Recognition of a head-tail connector protein by an antibody Fv

The target was a head-tail connector protein from Eubacteriales, with the sequence: MNDTKATIEKFEIDLNELKEFLNIYDNSDDTLLNSLVFAGKQYIKDYTGLTEEEMVEKKESLKIALFLIVSDLYDNRGQQSLQNKRNTMLTSILDMYCKNYLH

The binder was an antibody Fv, whose heavy chain (HC) and light chain (LC) began as: VH: QVQLVQSGAEVKKPGSSVKVSCKASGGTFNNYIISWVRQAPGQGLEYLGWIRAIHGTTKYNEKFKGRVTITADKSTSTAYMELSSLRSEDTAVYYCARGSRGFLGMLTPLGYWGQGTMVTVSS VL: DVVMTQSPLSLPVTLGQPASISCRSSQSVKAPAGLYNLYWFQQRPGQSPRRLIYKGSNRDSGVPDRFSGSGSGTDFTLKISRVEAEDVGVYYCMQNRKGDYTFGQGTKLEIK

Predicted structure:
């Protein structure tokens, strides 16, 4: 309970950095990209058990994972949930942060 | 395995246009960037532009301003590059290349190359 | 425009010896996550280019480990630890900052 933050701490990324990663050079999809970032954060939370506050503490490591998730979602225009054909490197990164690895 | 097969060699007159095709197989076409790069005889490499096939978004080298059009047909996994108002200095081998997924699935350009299409512009 | 400058332009090498090719960009090609928008290609005589290195230092699948890329900011190097006969060809660096590709002039590697 003492983990309740009085301030709102968010795991946020620079949209322009994400766009550079995705080879996007205009603003026409910014609303879509923001929606995909929210979906990617949810995927990471579901996979690892981390709270958003805990993700902030690990931001550098998780940013690449988020960018990869958003890349997959963007190529499918948000149609399909993430499929498990994702490379094993993504899951290896996320496994390092899983809270309930046993039991 | 990814294979890119381009249309055959062409001989063109100045002022005309050429359209080169590039058929991709052996993977998802739509999730990659398809790029066009040329090489004049004895010269280096020069990009013309690229297309992200799933969205149809394109980017062109400003040097060719308005002379290059890149399209894709997702149903046939084929990309096209059309170069208009041809000049003798457009004589080159024209390559298509598909992106690939590198470390961590990261989309990267120019991962797989076609065999090249020789375009000769002469009177 | 980002200009890519390679040196040397001609590189005669004895079989089994190391080779080193320099590439300098007119602007930083730094990318997210400590990577670089810098690539190396090999073009063997009569063949299409083949990518060797992506994002600064990452070797493509199937590329022998005698090839390595290094550098940061504007100064990059491709090294071949032991040159083999099949390494003959022209090597190009390339950057793709903002999606606009520019290539170096090429370095022709020859066996002495």
């Amino acid at each position: 309970m003492n983990d309740t933050k009085a301030t709102i701490e968010k795991f946020e990324i620079d949209l322009n950095e994400l766009k550079e990663f995705l080879n996007i050079y205009d603003n026409s999809d910014d609303t879509l990209l923001n929606s995909l970032v929210f979906a990617g954060k949810q995927y990471i939370k579901d996979y690892t058990g981390l709270t958003e506050e805990e993700m902030v503490e690990k931001k550098e490591s998780l940013k690449i994972a988020l960018f990869l998730i958003v890349s997959d979602l963007y190529d499918n225009r948000g149609q399909q949930s993430l499929q498990n054909k994702r490379n094993t490197m993504l899951t290896s990164i996320l496994d390092m942060y899983c809270k309930n690895y046993l039991h | 395995q990814v294979q890119l097969v381009q249309s055959g060699a062409e001989v063109k007159k100045p002022g005309s246009s050429v359209k080169v095709s590039c058929k991709a197989s052996g993977g998802t076409f739509n999730n990659y960037i398809i790029s066009w790069v040329r090489q004049a005889p004895g010269q280096g490499l020069e990009y013309l532009g690229w297309i992200r096939a799933i969205h149809g978004t394109t980017k062109y080298n400003e040097k060719f301003k308005g002379r290059v059009t890149i399209t894709a047909d997702k149903s046939t996994s084929t990309a096209y590059m059309e170069l208009s108002s041809l000049r003798s200095e457009d004589t080159a081998v024209y390559y298509c290349a598909r992106g690939s997924r590198g470390f961590l699935g990261m989309l990267t350009p120019l991962g797989y190359w076609g065999q090249g299409t020789m375009v000769t512009v002469s009177s | 425009d980002v200009v890519m400058t390679q040196s040397p332009l001609s590189l005669p090498v004895t079989l089994g010896q190391p080779a080193s090719i320099s590439c300098r960009s007119s602007q930083s090609v730094k990318a997210p996550a400590g990577l670089y928008n810098l690539y190396w290609f090999q073009q063997r005589p009569g063949q299409s280019p083949r990518r060797l290195i992506y994002k600064g230092s990452n070797r493509d699948s199937g590329v022998p480990d005698r090839f390595s890329g290094s550098g940061s900011g504007t100064d990059f190097t491709l090294k071949i630890s032991r040159v083999e006969a099949e390494d003959v060809g022209v090597y190009y660096c390339m950057q793709n900052r903002k999606g606009d590709y520019t290539f170096g002039q090429g370095t022709k590697l020859e066996i002495k």

The site on the target combined a hydrophobic helical patch (Phe21, Ile64, Phe67, Leu68, Met89), a loop running from Asn23 to Asp29, and acidic helix residues including Glu20, Asp72 and Asp75. Numbering is sequential along each chain; binder residues are marked HC or LC, and unmarked residues belong to the target. All structures and changes in binding came from computation, not experiment.

The first mutant, HC His55Phe + HC Lys59Met, was computed to be unfavorable. HC His55 had rested against Tyr74 and hydrogen-bonded to Arg77, whereas HC Lys59 had no lasting partner. The mutant could not be placed reliably on the target, but phenylalanine's inability to form that hydrogen bond was a possible cause.

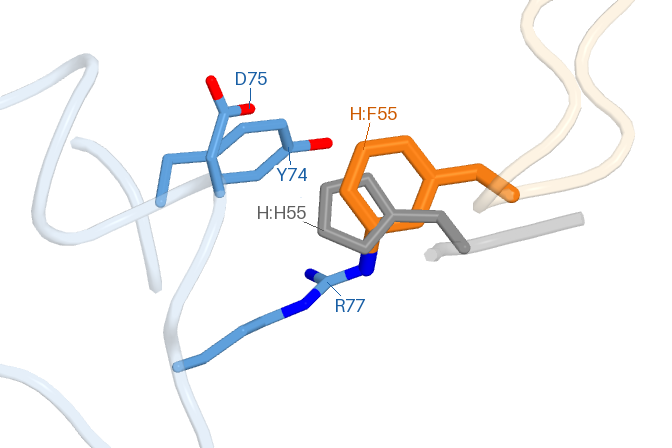
HC His55Phe near target Tyr74, Asp75 and Arg77, with the old side chain gray, the new one orange and target residues blue. Only one of the repeated predictions is pictured each time, with dashes for its possible hydrogen bonds; the discussion ignores those that don't recur across predictions.

Predicted affinity also decreased with HC His55Asp + HC Leu104Ser. HC Leu104 had lain against Leu68, Met89 and Ile93, a nonpolar surface ill suited to serine, and the histidine was again removed. No dependable model of the complex emerged, and either edit could have been responsible.

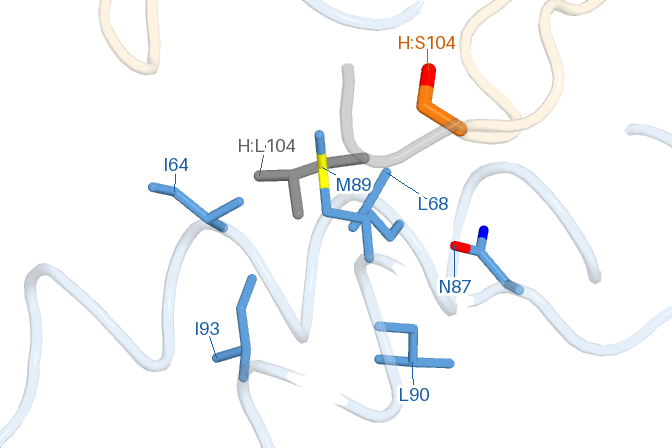
HC Leu104Ser among target Ile64, Leu68, Met89 and Ile93.

HC Trp50Met + HC Lys59Arg left predicted binding essentially unchanged and was not kept. Methionine leaned on Tyr25 as tryptophan had, and the arginine reached the same ring. Flexible side chains could apparently cover this tyrosine about as well as one large aromatic group.

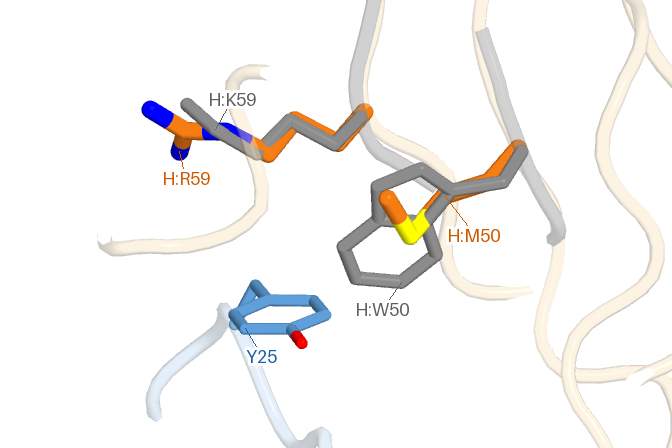
HC Trp50Met + HC Lys59Arg beside target Tyr25, with the old binder superimposed on the new pose.

HC Leu107Arg + LC Asn96Ala was predicted to boost binding. Both original residues had only grazed Asn23. HC Arg107 formed a salt bridge with Asp75, hydrogen-bonded to the Leu22 backbone and lay along Leu22 and Tyr74, using both its charged tip and its aliphatic stem. HC Asn31 also engaged Tyr74, although HC Phe103 left Met89 and HC Leu104 left Leu68. Since LC Ala96 scarcely reached the target, the arginine was the likelier contributor, but neither edit was tested alone. This mutant became the parent sequence, the basis for subsequent edits and comparisons.

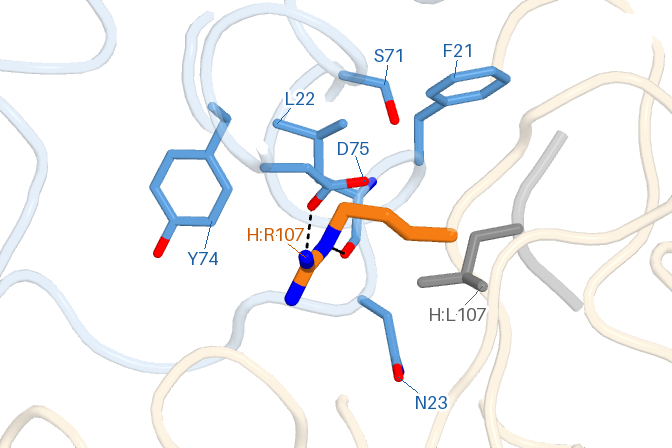
HC Leu107Arg with target Leu22, Asn23, Tyr74 and Asp75.

LC Asn37Lys + LC Lys55Leu was computed to be neutral, and the parent sequence stood. LC Lys37 exchanged the asparagine's hydrogen bond to Glu20 for bonds to the Glu20 backbone and Asn23, while LC Leu55 gave up a bond to the Phe21 backbone. Elsewhere, new packing on Phe67 and Leu68 accompanied the release of Tyr74 by HC Asn31, so gains and losses may have cancelled.

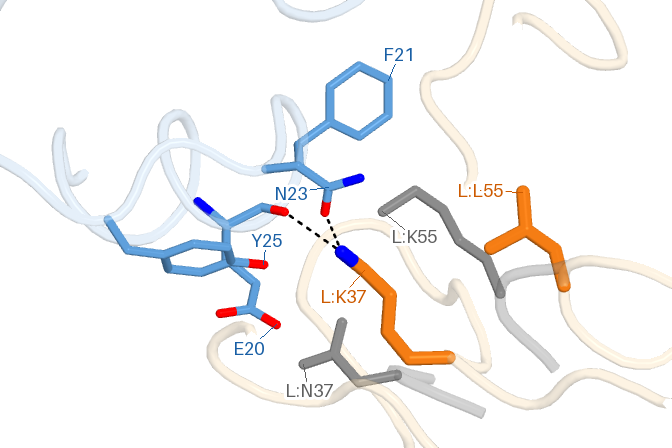
LC Asn37Lys + LC Lys55Leu near target Glu20, Phe21, Asn23 and Tyr25.

With LC Arg97Ser, predicted affinity stayed about level, and the edit was set aside. Both side chains merely brushed Glu20, suggesting that the arginine's charge had been too peripheral to matter.

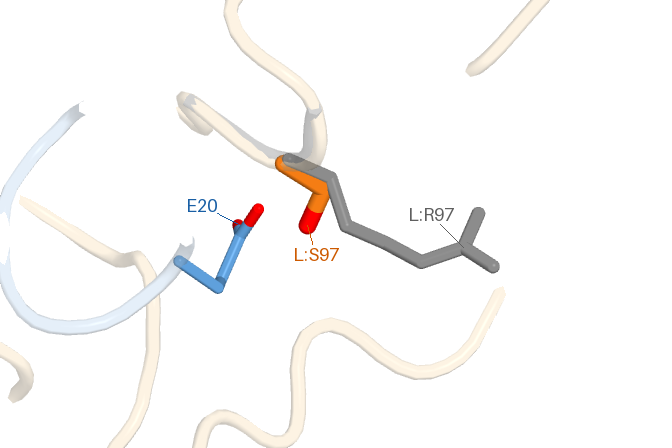
LC Arg97Ser beside target Glu20.

The mutant HC Arg101Ser + LC Asn37Lys was expected to be a weaker binder. HC Arg101 had formed salt bridges with Asp72 and Asp75 and hydrogen-bonded to Ser71; serine offered only a hydrogen bond to Asp75. LC Lys37 gained a salt bridge with Glu20 and had been tolerated in its earlier pairing, which pointed to the missing arginine as the probable cause.

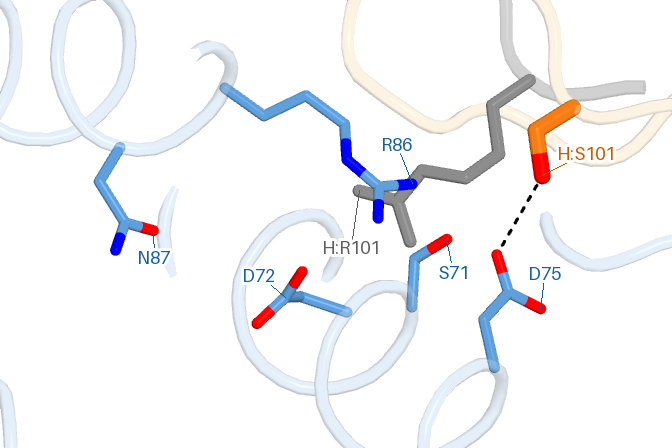
HC Arg101Ser with target Ser71, Asp72 and Asp75.

Predicted affinity increased with LC Lys30Pro + LC Leu35Asp, and both edits entered the parent sequence. Their own contacts did not explain the result: proline only skimmed Glu20, where lysine had held no stable contact, and aspartate lost the leucine's packing on Phe21. An indirect effect on loop shape was possible, as HC Arg107 acquired a main-chain hydrogen bond with the Phe21 backbone, though other HC hydrogen bonds disappeared.

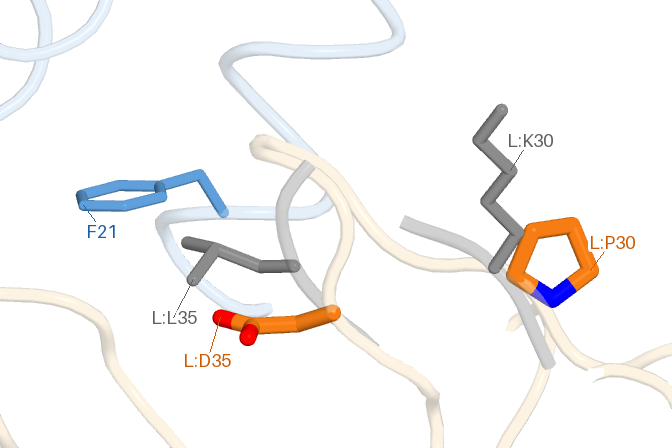
LC Lys30Pro + LC Leu35Asp near target Phe21.

HC Leu104Gly + HC Gly105Arg was predicted to diminish binding. The new arginine paired with Asp72, but the leucine's contact with Met89 was lost, as were the backbone hydrogen bonds from HC Gly105 to Ser71 and from HC Arg107 to Phe21. An added salt bridge seemingly could not repay the lost packing and main-chain fit.

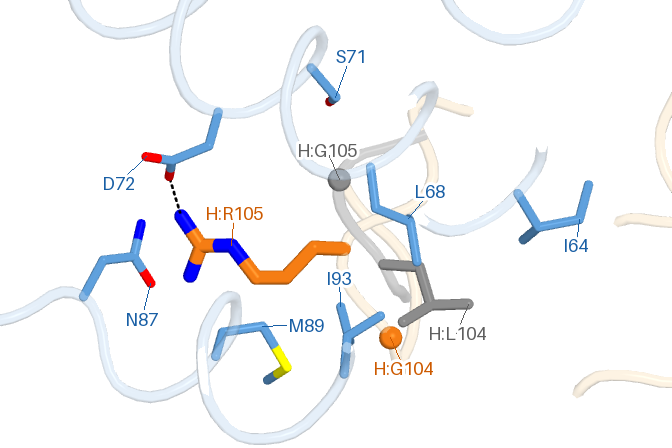
HC Leu104Gly + HC Gly105Arg among target Leu68, Ser71, Asp72 and Met89.

HC Ile33Phe + HC Met106Phe was computed to be strongly unfavorable. HC Phe33 touched Ile24 and Tyr25 instead of Asn23 and Tyr25, and HC Phe106 retained Phe21 while adding Leu68. However, HC Arg52 lost Ile24, and HC Arg107 lost its backbone bond to Phe21. The rigid rings may have displaced their neighbors, although the contacts hardly accounted for so large a drop.

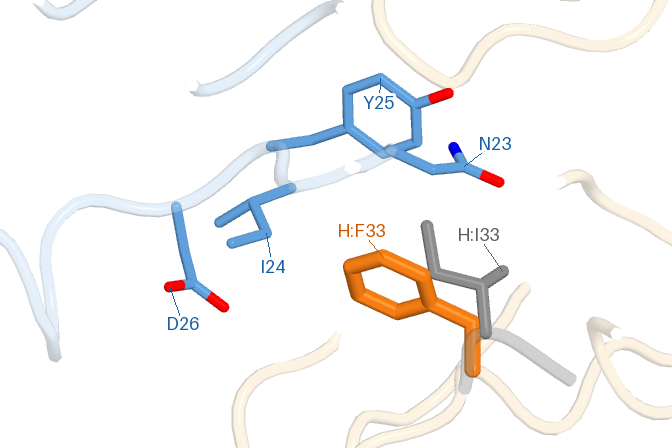
HC Ile33Phe beside target Asn23, Ile24, Tyr25 and Asp26.

The single edit HC Met106Ile decreased predicted affinity. Isoleucine still met Phe21, but the backbone bond between HC Arg107 and Phe21 again vanished, despite new contacts elsewhere with Asn23 and Ile64. Unbranched, flexible methionine perhaps fitted this space more easily than a branched or aromatic residue.

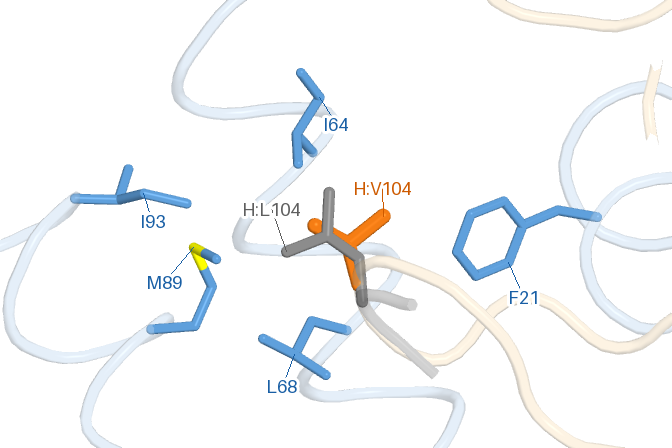
HC Leu104Val among target Phe21, Ile64, Leu68 and Met89.

Just before that edit, and on the same parent sequence, HC Trp50Ile + HC Leu104Val had made no appreciable difference to predicted binding and was not retained. Isoleucine preserved the contact with Tyr25, and valine settled against Phe21 and Ile64 in place of Met89. Both positions appeared to accept smaller side chains that remained hydrophobic.

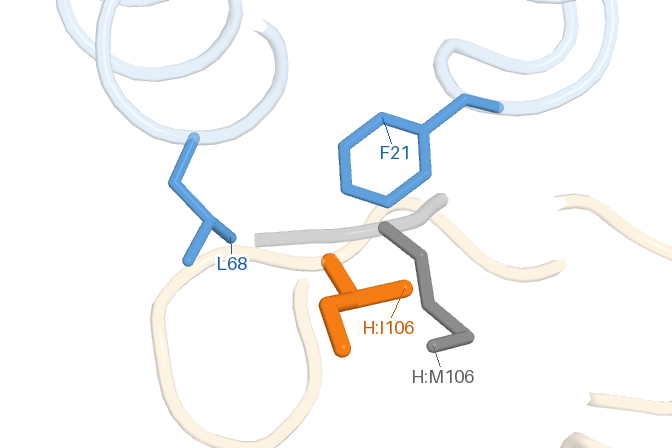
HC Met106Ile with target Phe21 and Leu68.

A much weaker binder was expected from HC Arg52Met + HC Arg101Asn. HC Arg52, though close to the like charge of Arg77, had formed salt bridges with Asp26 and Asp29 and a hydrogen bond to Tyr74. HC Arg101 had paired with Asp72 and Asp75. The mutant's binding geometry was uncertain, but leaving both acidic pairs without these positive partners was a plausible explanation.

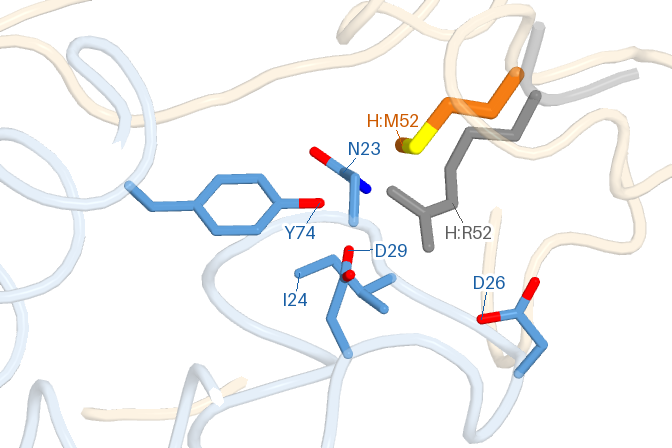
HC Arg52Met near target Ile24, Asp26, Asp29 and Tyr74.

LC Ala33Phe was computed to be favorable and joined the parent sequence. Alanine had made only glancing contact with Glu17, whereas phenylalanine nestled against Phe21, Lys63, Ile64 and Phe67. HC His55 also gained a hydrogen bond to Arg77. Here the gain belonged to one edit, probably because the ring covered nonpolar surface that a methyl group could not fill.

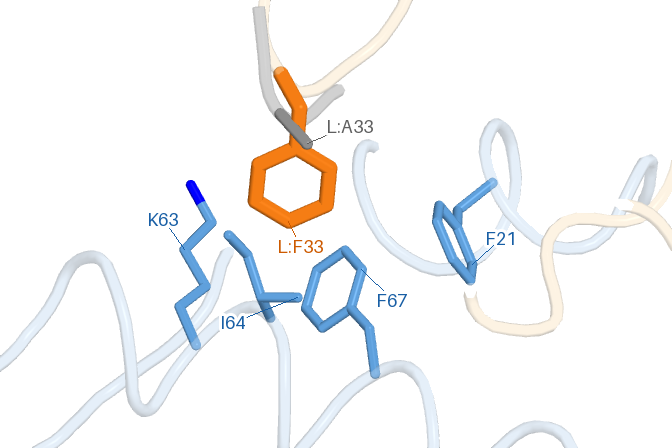
LC Ala33Phe among target Phe21, Lys63, Ile64 and Phe67.

At the adjacent position, LC Pro32Val was predicted to diminish binding. Valine kept the proline's contacts with Glu17 and Glu20 but no longer reached Phe21. The proline ring may have supplied both packing and a useful restraint on the loop.

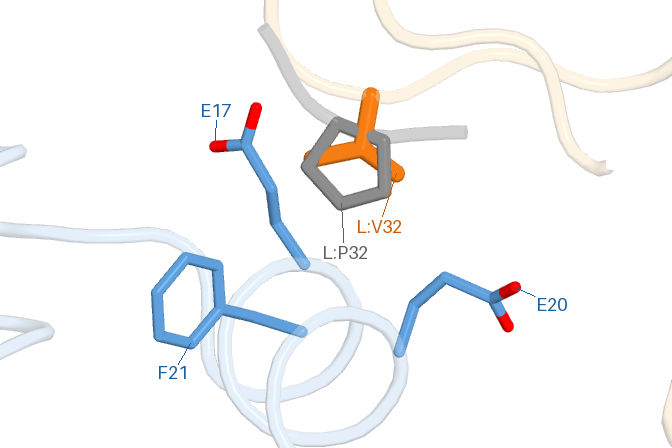
LC Pro32Val with target Glu17, Glu20 and Phe21.

For LC Asn37Tyr, predicted affinity decreased. Tyrosine hydrogen-bonded to Glu20, as asparagine had, but LC Pro32 lost contact with Phe21. The bulky ring may have nudged the loop away from the target.

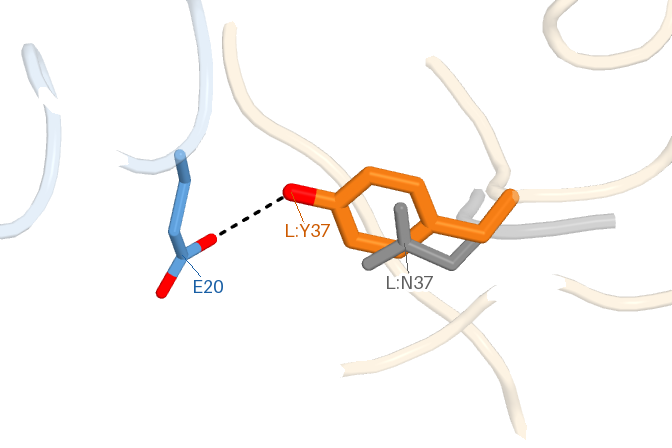
LC Asn37Tyr beside target Glu20.

The best design overall therefore carried HC Leu107Arg + LC Lys30Pro + LC Ala33Phe + LC Leu35Asp + LC Asn96Ala. It was expected to be a far stronger binder than the starting Fv, and its interface was modelled with moderate confidence. Its sequence was: VH: QVQLVQSGAEVKKPGSSVKVSCKASGGTFNNYIISWVRQAPGQGLEYLGWIRAIHGTTKYNEKFKGRVTITADKSTSTAYMELSSLRSEDTAVYYCARGSRGFLGMRTPLGYWGQGTMVTVSS VL: DVVMTQSPLSLPVTLGQPASISCRSSQSVPAPFGDYNLYWFQQRPGQSPRRLIYKGSNRDSGVPDRFSGSGSGTDFTLKISRVEAEDVGVYYCMQARKGDYTFGQGTKLEIK

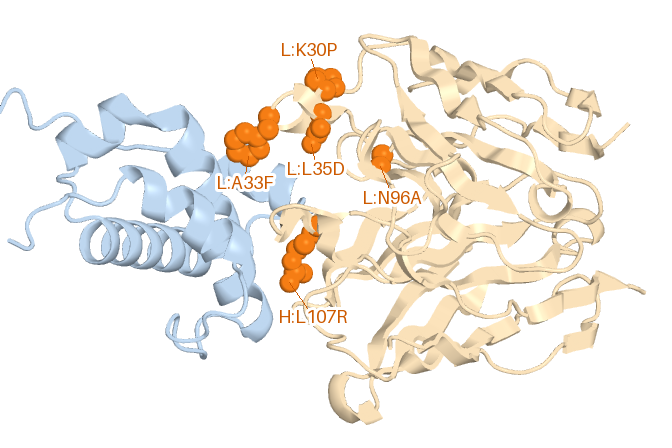
The final complex, with the target pale blue, the binder pale orange and side chains that differ from the start as orange spheres.

Taken together, the predictions favored arginines facing the target's aspartates: HC Arg52 at Asp26 and Asp29, HC Arg101 at Asp72 and Asp75, and HC Arg107 at Asp75. Around Phe21 they favored closely fitted nonpolar groups, namely aromatic LC Phe33, cyclic LC Pro32 and flexible HC Met106, with the compact, polar LC Asn37 bonding to Glu20. HC positions 50 and 104 tolerated other hydrophobic residues. The changes to avoid, several of them seen only in paired edits, were neutralizing the arginines at HC positions 52 and 101, replacing HC His55 or HC Gly105, reducing HC position 104 to serine or glycine, branching at HC position 106 or LC position 32, and adding aromatic bulk at HC positions 33 and 106 or LC position 37.